The target is a DUF4874 domain-containing protein from leotiomyceta.

Target sequence: MKVAGLLAFGAALQQAAAVGFTTYKQIYEGTDNSGEISYSEPDRSTTLFLYIQILPYGGDHSDIISDFKTLAQNYGSQGIAVIPRVRYGFANGTITTEPSSDILLPDVALFAGVFGNITDTIDIPVLQAGFLGEWGEWHDGPYCQARGTADTAEDLEIKGEVVKTLQTSGLKVALRYPQDHSALVNGTRAVTLHDDCIFDGGFGGTDGGTWPTDDYDYWVAYTKEVASNNTFGGEGCNNAGDATYDWSDTSALCGSEGLAAYINSFEMAYLNDETPDPFETIFFGADDDATYAECIDAIQTALEQWS

Starting binder sequence: ELTYEELEFLEEIEQAIHRFKNTGDPDDPEDVEFFLQSVLDLLDDFEEDQGEEAADKMVDMIFDR

Here is the predicted structure of the unmutated complex.
């Protein structure tokens, strides 16, 4: 009697470190990144959220790619994963956004290749699309409009090329806005989302949020459908003088309607623990893990459930 | 040519400016005070880390441009 075809692959059940909290880092093209690319133990996470900030002039970006590869070796050998976002950061001493498509699209293709070929060195649980707009968040750039403003036909064409090109990496790609996801990939779960303004994303429209005020419930439901068990995550955002949610109110964060409930509602796999400022400074400030240890453990447990 | 620390500082300043422009009310004294305090705190932290001469350079870049 032959026992064939019903084998459990115990080695095939390996999981990368749970995504959970992410520690924020950044590197800048044209600077000395040695302090960032040397290994340093993350405080409370096994995953880095990494901005890779490139110059908008084209070329091969060889120095910052070399820095990223060194970072990947140093952190990956310690079991630390990375969630990268490439963005245009600085030109002539000022923060900029993407260049024209004849420079942008070759840059996207270059980095898709870099990320697709590094997964033996460091785990990349999700690749945030990036490149476009302010902070690589796909708003207020040449090929992406201010939030609440409809895309042009050219915007959609360029956004579509960015997504397709990043998908050639073989990695899970994440988009910032559900409206872009709907327009470009029509709800496929092969592409996920990230939300860089959680809790406050409820205002939509022209504010700092994620979901348009028009059809708000539809876009929340759209996001939950895409996000479910799909490496969804993000961060809170800073709001000057007009916070919709008080991130300094730890009793609310830790309560039954708090952050762990939000994480479970969206099935979030990761959360940046350094944004917004009140979350980092009050919740994780000065020697304070012990003050909030049970709440921190509950939030981490919720994130690990979905990672 | 700017150092890593100078670029990081300038990005934090640009984020504070962007936040005030998009969500702040220039006629509301509390919003103006929050913005100014954010900039002053960033400058103080930078001076503590990088020294007075480096901070003076950053002040010149921000306010003389």
């Amino acid at each position: 009697m032959k026992v064939a075809g019903l084998l459990a692959f115990g080695a095939a059940l390996q999981q990368a470190a749970a995504v959970g909290f992410t520690t924020y880092k950044q590197i800048y093209e044209g600077t000395d990144n040695s302090g960032e690319i040397s290994y340093s133990e993350p405080d409370r996470s096994t995953t880095l959220f990494l901005y890779i900030q490139i110059l908008p002039y084209g070329g091969d970006h060889s120095d910052i790619i070399s820095d990223f590869k060194t970072l990947a070796q140093n952190y990956g050998s310690q079991g630390i994963a990375v969630i990268p976002r490439v963005r245009y950061g600085f030109a002539n001493g000022t923060i900029t956004t993407e260049p024209s498509s004849d420079i942008l699209l070759p840059d996207v293709a270059l980095f898709a290749g870099v990320f697709g070929n590094i997964t033996d060195t460091i785990d990349i649980p999700v690749l945030q699309a990036g490149f476009l707009g302010e902070w690589g968040e796909w708003h207020d750039g040449p090929y992406c409009q201010a939030r609440g403003t409809a895309d042009t036909a050219e915007d959609l064409e360029i956004k579509g090329e960015v997504v397709k090109t990043l998908q050639t990496s073989g990695l899970k790609v994440a988009l910032r806005y559900p409206q872009d996801h709907s327009a470009l990939v029509n709800g496929t779960r092969a592409v996920t989302l990230h939300d860089d303004c959680i809790f406050d994303g409820g205002f939509g429209g022209t504010d700092g949020g994620t979901w348009p005020t028009d059809d708000y419930d539809y876009w929340v439901a759209y996001t939950k459908e895409v996000a479910s068990n799909n490496t969804f995550g993000g961060e809170g955002c800073n709001n000057a003088g007009d916070a919709t949610y008080d991130w300094s109110d730890t009793s609310a964060l830790c309560g039954s309607e708090g952050l762990a409930a939000y994480i479970n509602s969206f099935e979030m796999a990761y959360l940046n623990d350094e944004t917004p400022d009140p979350f980092e400074t009050i919740f994780f400030g000065a020697d304070d893990d012990a003050t909030y240890a049970e709440c921190i453990d509950a939030i981490q447990t919720a994130l690990e459930q979905w990672s | 040519e700017l150092t890593y620390e100078e670029l990081e500082f300038l990005e934090e300043i640009e984020q504070a400016i962007h936040r005030f422009k998009n969500t702040g009310d220039p006629d509301d004294p509390e919003d103006v005070e929050f913005f100014l305090q954010s900039v002053l705190d960033l400058l103080d932290d930078f001076e503590e880390d990088q020294g007075e001469e480096a901070a003076d350079k950053m002040v010149d870049m921000i306010f003389d441009r």

Every structure and outcome here is a computed prediction; none comes from an assay.

In the binder's first helix, Glu11 forms a salt bridge with target Arg87, hydrogen-bonds to Tyr28 and Gln53, and touches Phe90. Binder Gln15 meets target Trp135, and binder Arg19 meets Asn238 and Asn239. With E11P, Q15L and R19V, would the binder hold on more firmly?

Prediction: No, far less firmly. No reliable binding arrangement emerges. Proline probably disrupts the helix, though the other substitutions may contribute.

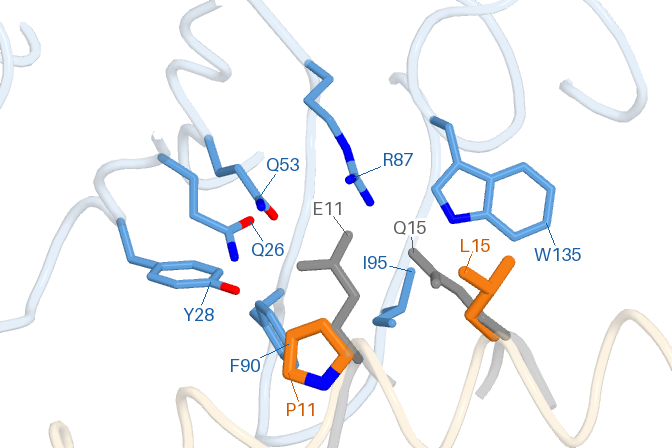
E11P and Q15L on the earlier pose, with old side chains gray, new ones orange, and target residues, including Arg87 and Trp135, blue. Throughout, dashed lines are the polar contacts of just the one model drawn; a bond that most other predictions lack is treated as absent in the text.

Does binding get worse or better with E11N alone, which puts a shorter, neutral side chain in that same polar network?

Prediction: Better, most likely. Asn11 keeps only the contact with target Phe90, but binder Glu8 gains a hydrogen bond to target Tyr28, and the Leu2 backbone gains one to target Thr31. The smaller residue may let the helix settle more comfortably. This variant becomes the baseline.

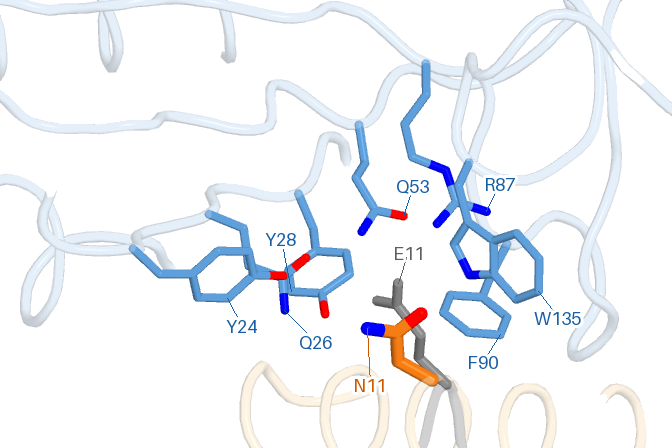
E11N beside target Tyr28, Gln53, Arg87 and Phe90.

Binder Tyr4 lies against target Tyr28, Thr31 and Glu36, hydrogen-bonding to the Gln26 backbone and, through its own backbone, to Thr31. What would you expect Y4V to do to binding?

Prediction: Probably weaken it greatly. The complex cannot be modelled with confidence. Valine lacks both the ring and the hydroxyl, which likely anchor this end of the helix.

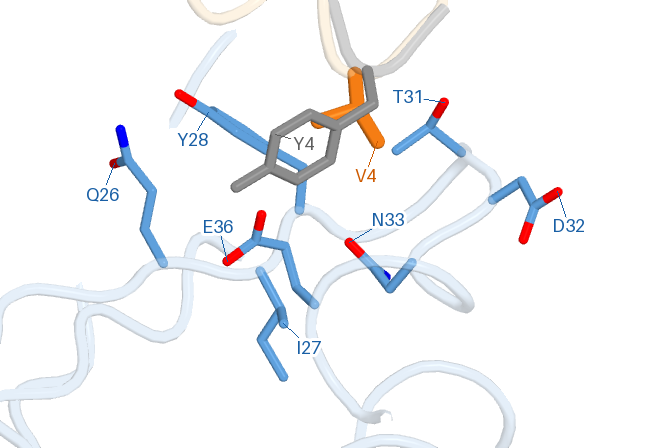
Y4V on the earlier pose, near target Gln26, Tyr28 and Glu36.

Binder Leu7 sits among target Tyr28, Thr31 and Phe90, Asn11 touches Phe90, and Gln15 touches Trp135. Would L7M, N11I and Q15Y together give a firmer hold?

Prediction: No, a weaker one. Met7 and Tyr15 keep the old partners, and Ile11 adds target Tyr28 and Trp135. However, binder Leu2 and Tyr4 lose their backbone hydrogen bonds to target Thr31, which may outweigh the added nonpolar contact.

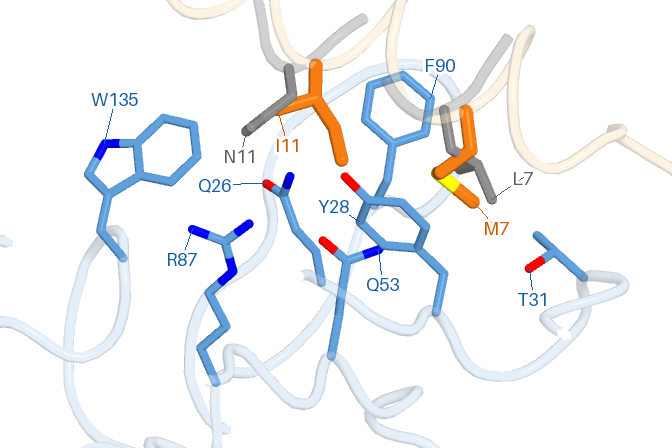
N11I and L7M among target Tyr28, Thr31, Phe90 and Trp135.

Binder Leu10, within the first helix, rests against target Phe90. Is binding worse or better with L10P?

Prediction: Much worse, most likely. The binder finds no dependable placement. Proline cannot donate the backbone hydrogen bond a helix needs, so it probably distorts the binding face.

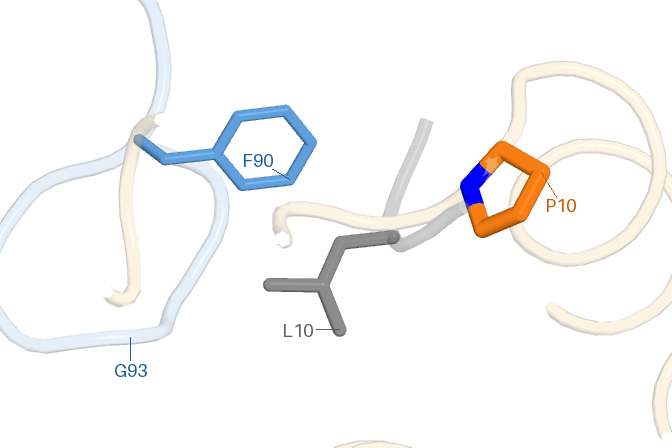
L10P on the earlier pose, beside target Phe90 and Gly93.

Binder Glu14 touches target Phe90 and Ile95, His18 hydrogen-bonds to Glu134 and leans on Trp135, and Arg19 meets Asn238. What should E14I, H18L and R19T do to binding?

Prediction: Probably weaken it sharply. The modelled arrangement becomes uncertain. Leucine cannot replace histidine's hydrogen bond, and isoleucine and threonine suit helices less well than the originals, but these effects cannot be separated.

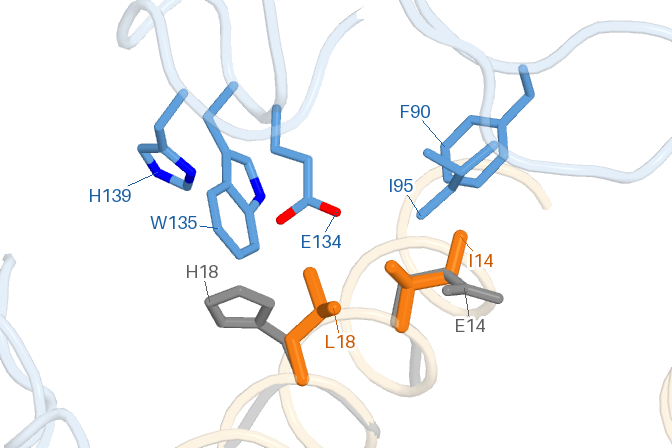
E14I and H18L on the earlier pose, near target Ile95, Glu134 and Trp135.

Binder Leu7 and Leu10 share target Phe90, with Leu7 also reaching Tyr28 and Thr31, while binder Gln15 meets Trp135. Would L7A, L10F and Q15L tighten the hold?

Prediction: No, they loosen it greatly, leaving no credible binding geometry. Alanine may leave a gap while phenylalanine crowds its neighbors, though no single substitution can be blamed.

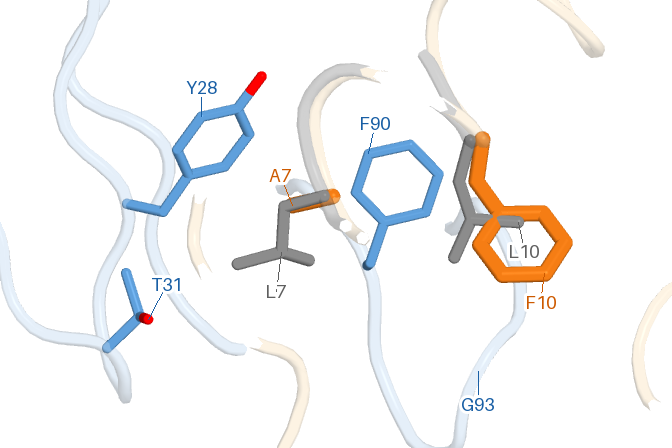
L7A and L10F on the earlier pose, near target Tyr28 and Phe90.

Does binding get worse or better with L10Y alone, placing an aromatic ring where leucine meets target Phe90?

Prediction: Worse, most likely. Tyr10 keeps Phe90, reaches target Thr94 and Ile95, and hydrogen-bonds to the Gly93 backbone. Binder Asn11 trades Phe90 for hydrogen bonds to target Gln26 and Arg87, while binder Glu8 loses target Tyr28. The ring may gain its contacts by nudging the helix out of a better fit.

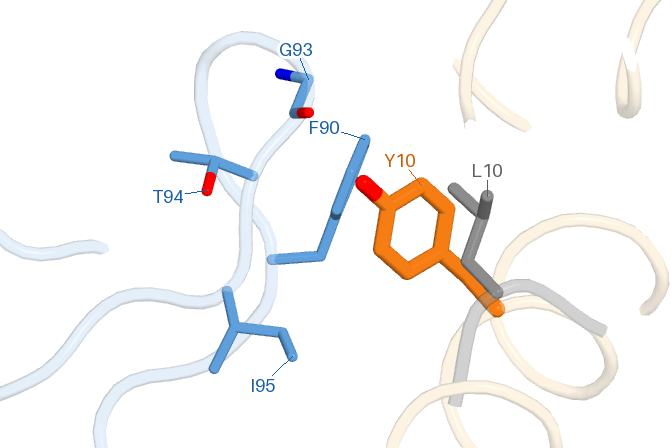
L10Y beside target Phe90, Gly93, Thr94 and Ile95.

Binder Leu7 contacts target Tyr28, Thr31 and Phe90, Asn22 has no consistent partner, and Met61, in the third helix, touches target Gly93. What would you expect from L7Y, N22H and M61L?

Prediction: Probably stronger binding. Tyr7 keeps leucine's partners and adds a hydrogen bond to the target's Glu29 backbone, while Leu61 stays against Gly93. Binder His22 hydrogen-bonds to target Glu134, and binder Lys21 gains a salt bridge with Asp140. Extra polar contacts at both ends of the helix plausibly help, although the credit belongs to the set. This variant is the new baseline.

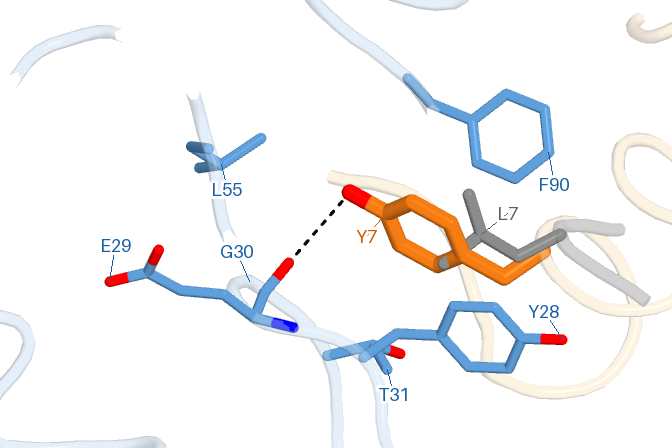
L7Y among target Tyr28, Glu29, Thr31 and Phe90.

Binder Leu2, in the loop before the first helix, hydrogen-bonds through its backbone to target Thr31. With L2F, would the binder hold on more firmly?

Prediction: No, far less firmly. Phe2 finds no lasting partner, the binder shifts, and its distant His22 loses the hydrogen bond to target Glu134. The side chain may help position the backbone, but the contacts do not explain so large an effect.

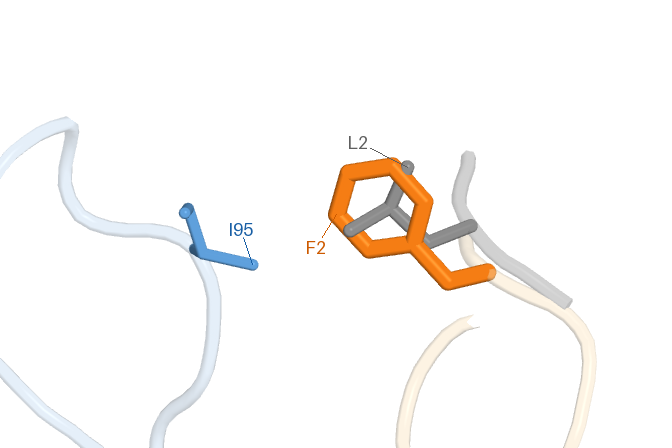
L2F near target Ile95, with the old binder laid onto the new pose.

Binder Lys21, late in the first helix, forms salt bridges with target Glu134 and Asp140. Is binding worse or better with K21P?

Prediction: Much worse, most likely. The binder adopts a different placement, with Pro21 making no stable target contact. Losing the positive charge and disturbing the helix could both matter.

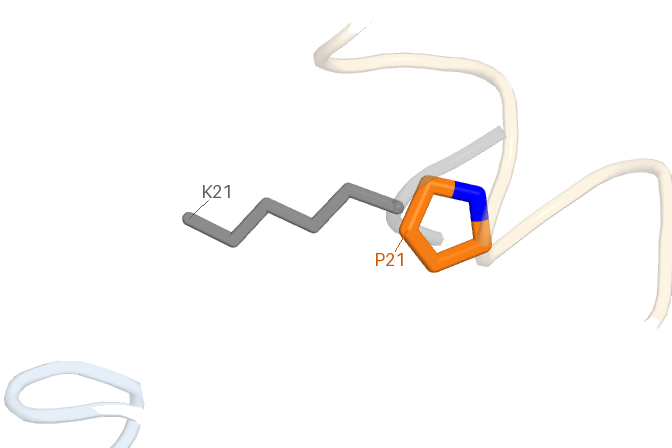
K21P, with the old binder laid onto the new pose and no target residue close enough to draw.

Binder Glu1 grazes target Gly30, Thr23 brushes Asn239, Ala240 and Gly241, and Gln50, in the second helix, has no regular partner. What should E1M, T23Y and Q50Y do to binding?

Prediction: Probably strengthen it. Tyr23 lies against target Asp207 and Gly208 and hydrogen-bonds to the Gly208 backbone. Met1 and Tyr50 add no contacts, making Tyr23 the likeliest contributor, though the substitutions came together. All are carried into the baseline.

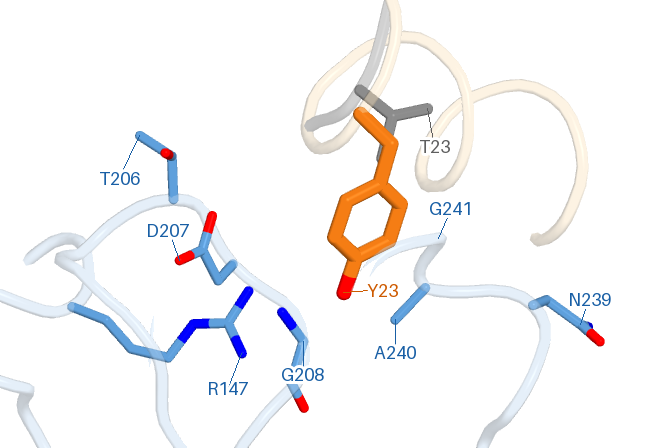
T23Y near target Asp207, Gly208 and Asn239.

Would Y23L, replacing the tyrosine that meets target Asp207 and Gly208, give a firmer hold?

Prediction: No, a weaker one. Leu23 touches target Asn239 instead, and binder Leu10 loses target Gly93. This single substitution suggests that tyrosine's reach and hydroxyl matter here.

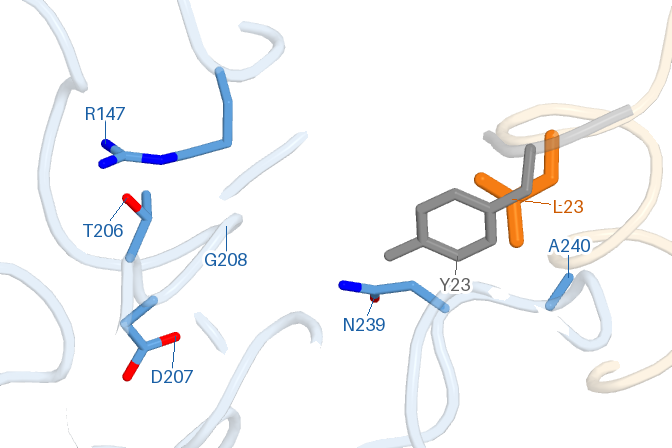
Y23L near target Asp207, Gly208 and Asn239.

Binder Met1 skims target Gly30, the Leu2 backbone bonds to Thr31, and Glu14 now forms a salt bridge with Arg87 while touching Ile95. Does binding get worse or better with M1L, L2A and E14N?

Prediction: Much worse, most likely. Leu1 and Ala2 only brush the target, and Asn14 meets target Trp135, without the salt bridge. Binder Tyr4 also loses target Thr31, and Tyr7 its bond to the Glu29 backbone. Both the loosened N-terminal region and the missing charge may contribute.

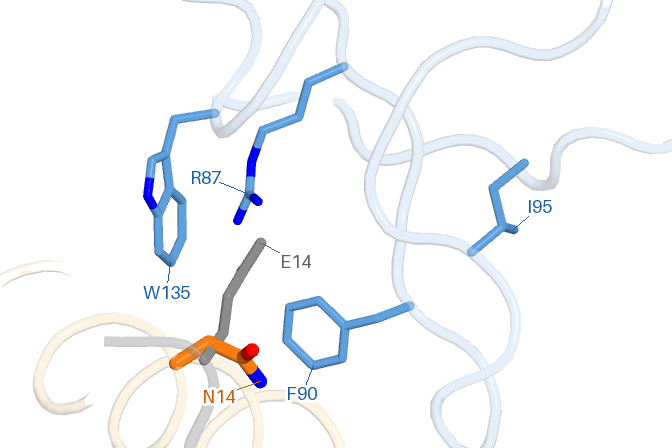
E14N among target Arg87, Ile95 and Trp135.

Binder Asn11 now hydrogen-bonds to target Gln26, Tyr28 and Gln53 beside Phe90. Binder Glu14 pairs with target Arg87, and Lys21 with Glu134 and Asp140. What would you expect from N11F, E14K and K21W?

Prediction: Probably far weaker binding, with no trustworthy model of the complex. Phenylalanine cannot make asparagine's hydrogen bonds, lysine may repel Arg87, and tryptophan cannot form salt bridges. Any of these could be responsible.

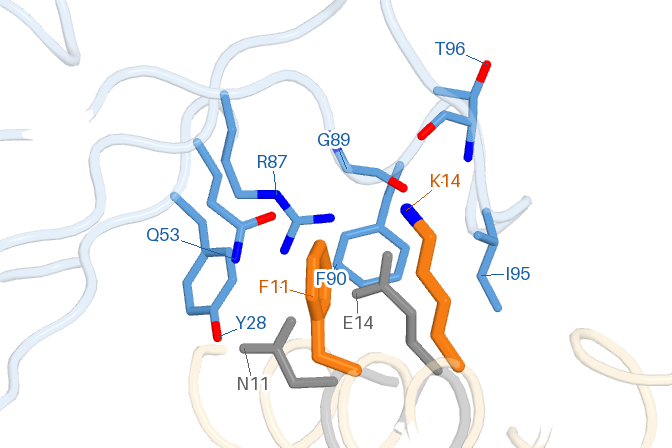
N11F and E14K on the earlier pose, near target Tyr28, Gln53 and Arg87.

The best design overall carries E1M, L7Y, E11N, N22H, T23Y, Q50Y and M61L. It is predicted to bind far better than the starting binder, with a confidently modelled interface.

Final binder sequence: MLTYEEYEFLNEIEQAIHRFKHYGDPDDPEDVEFFLQSVLDLLDDFEEDYGEEAADKMVDLIFDR

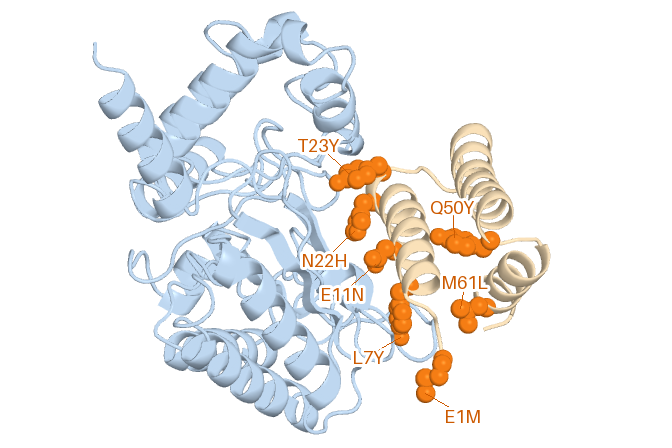
The final complex, with the target pale blue, the binder pale orange, and side chains that differ from the start as orange spheres.

For this target, the predictions favor an unbroken first helix carrying most of the interface. At its start, they favor Leu2, with its backbone against target Thr31, and tyrosines at binder positions 4 and 7, whose rings meet target Tyr28 and whose hydroxyls can reach the target's backbone. Binder Glu8 also hydrogen-bonds to target Tyr28.

In the middle, they favor leucine at position 10 against target Phe90, a small, neutral hydrogen-bonding residue at 11, and an acid at 14 facing target Arg87. Farther along, binder His18, Lys21 and His22 suit the acidic patch of target Glu134 and Asp140, and binder Tyr23 reaches target Gly208. The preferences at 7, 14, 18 and 22 are less certain because those positions changed only alongside others.

The predictions disfavor proline in this helix, phenylalanine at 2, valine at 4, tyrosine at 10 and leucine at 23, as well as combinations that remove the complementary charges. An added contact appears worthwhile only when the rest of the helix keeps its fit.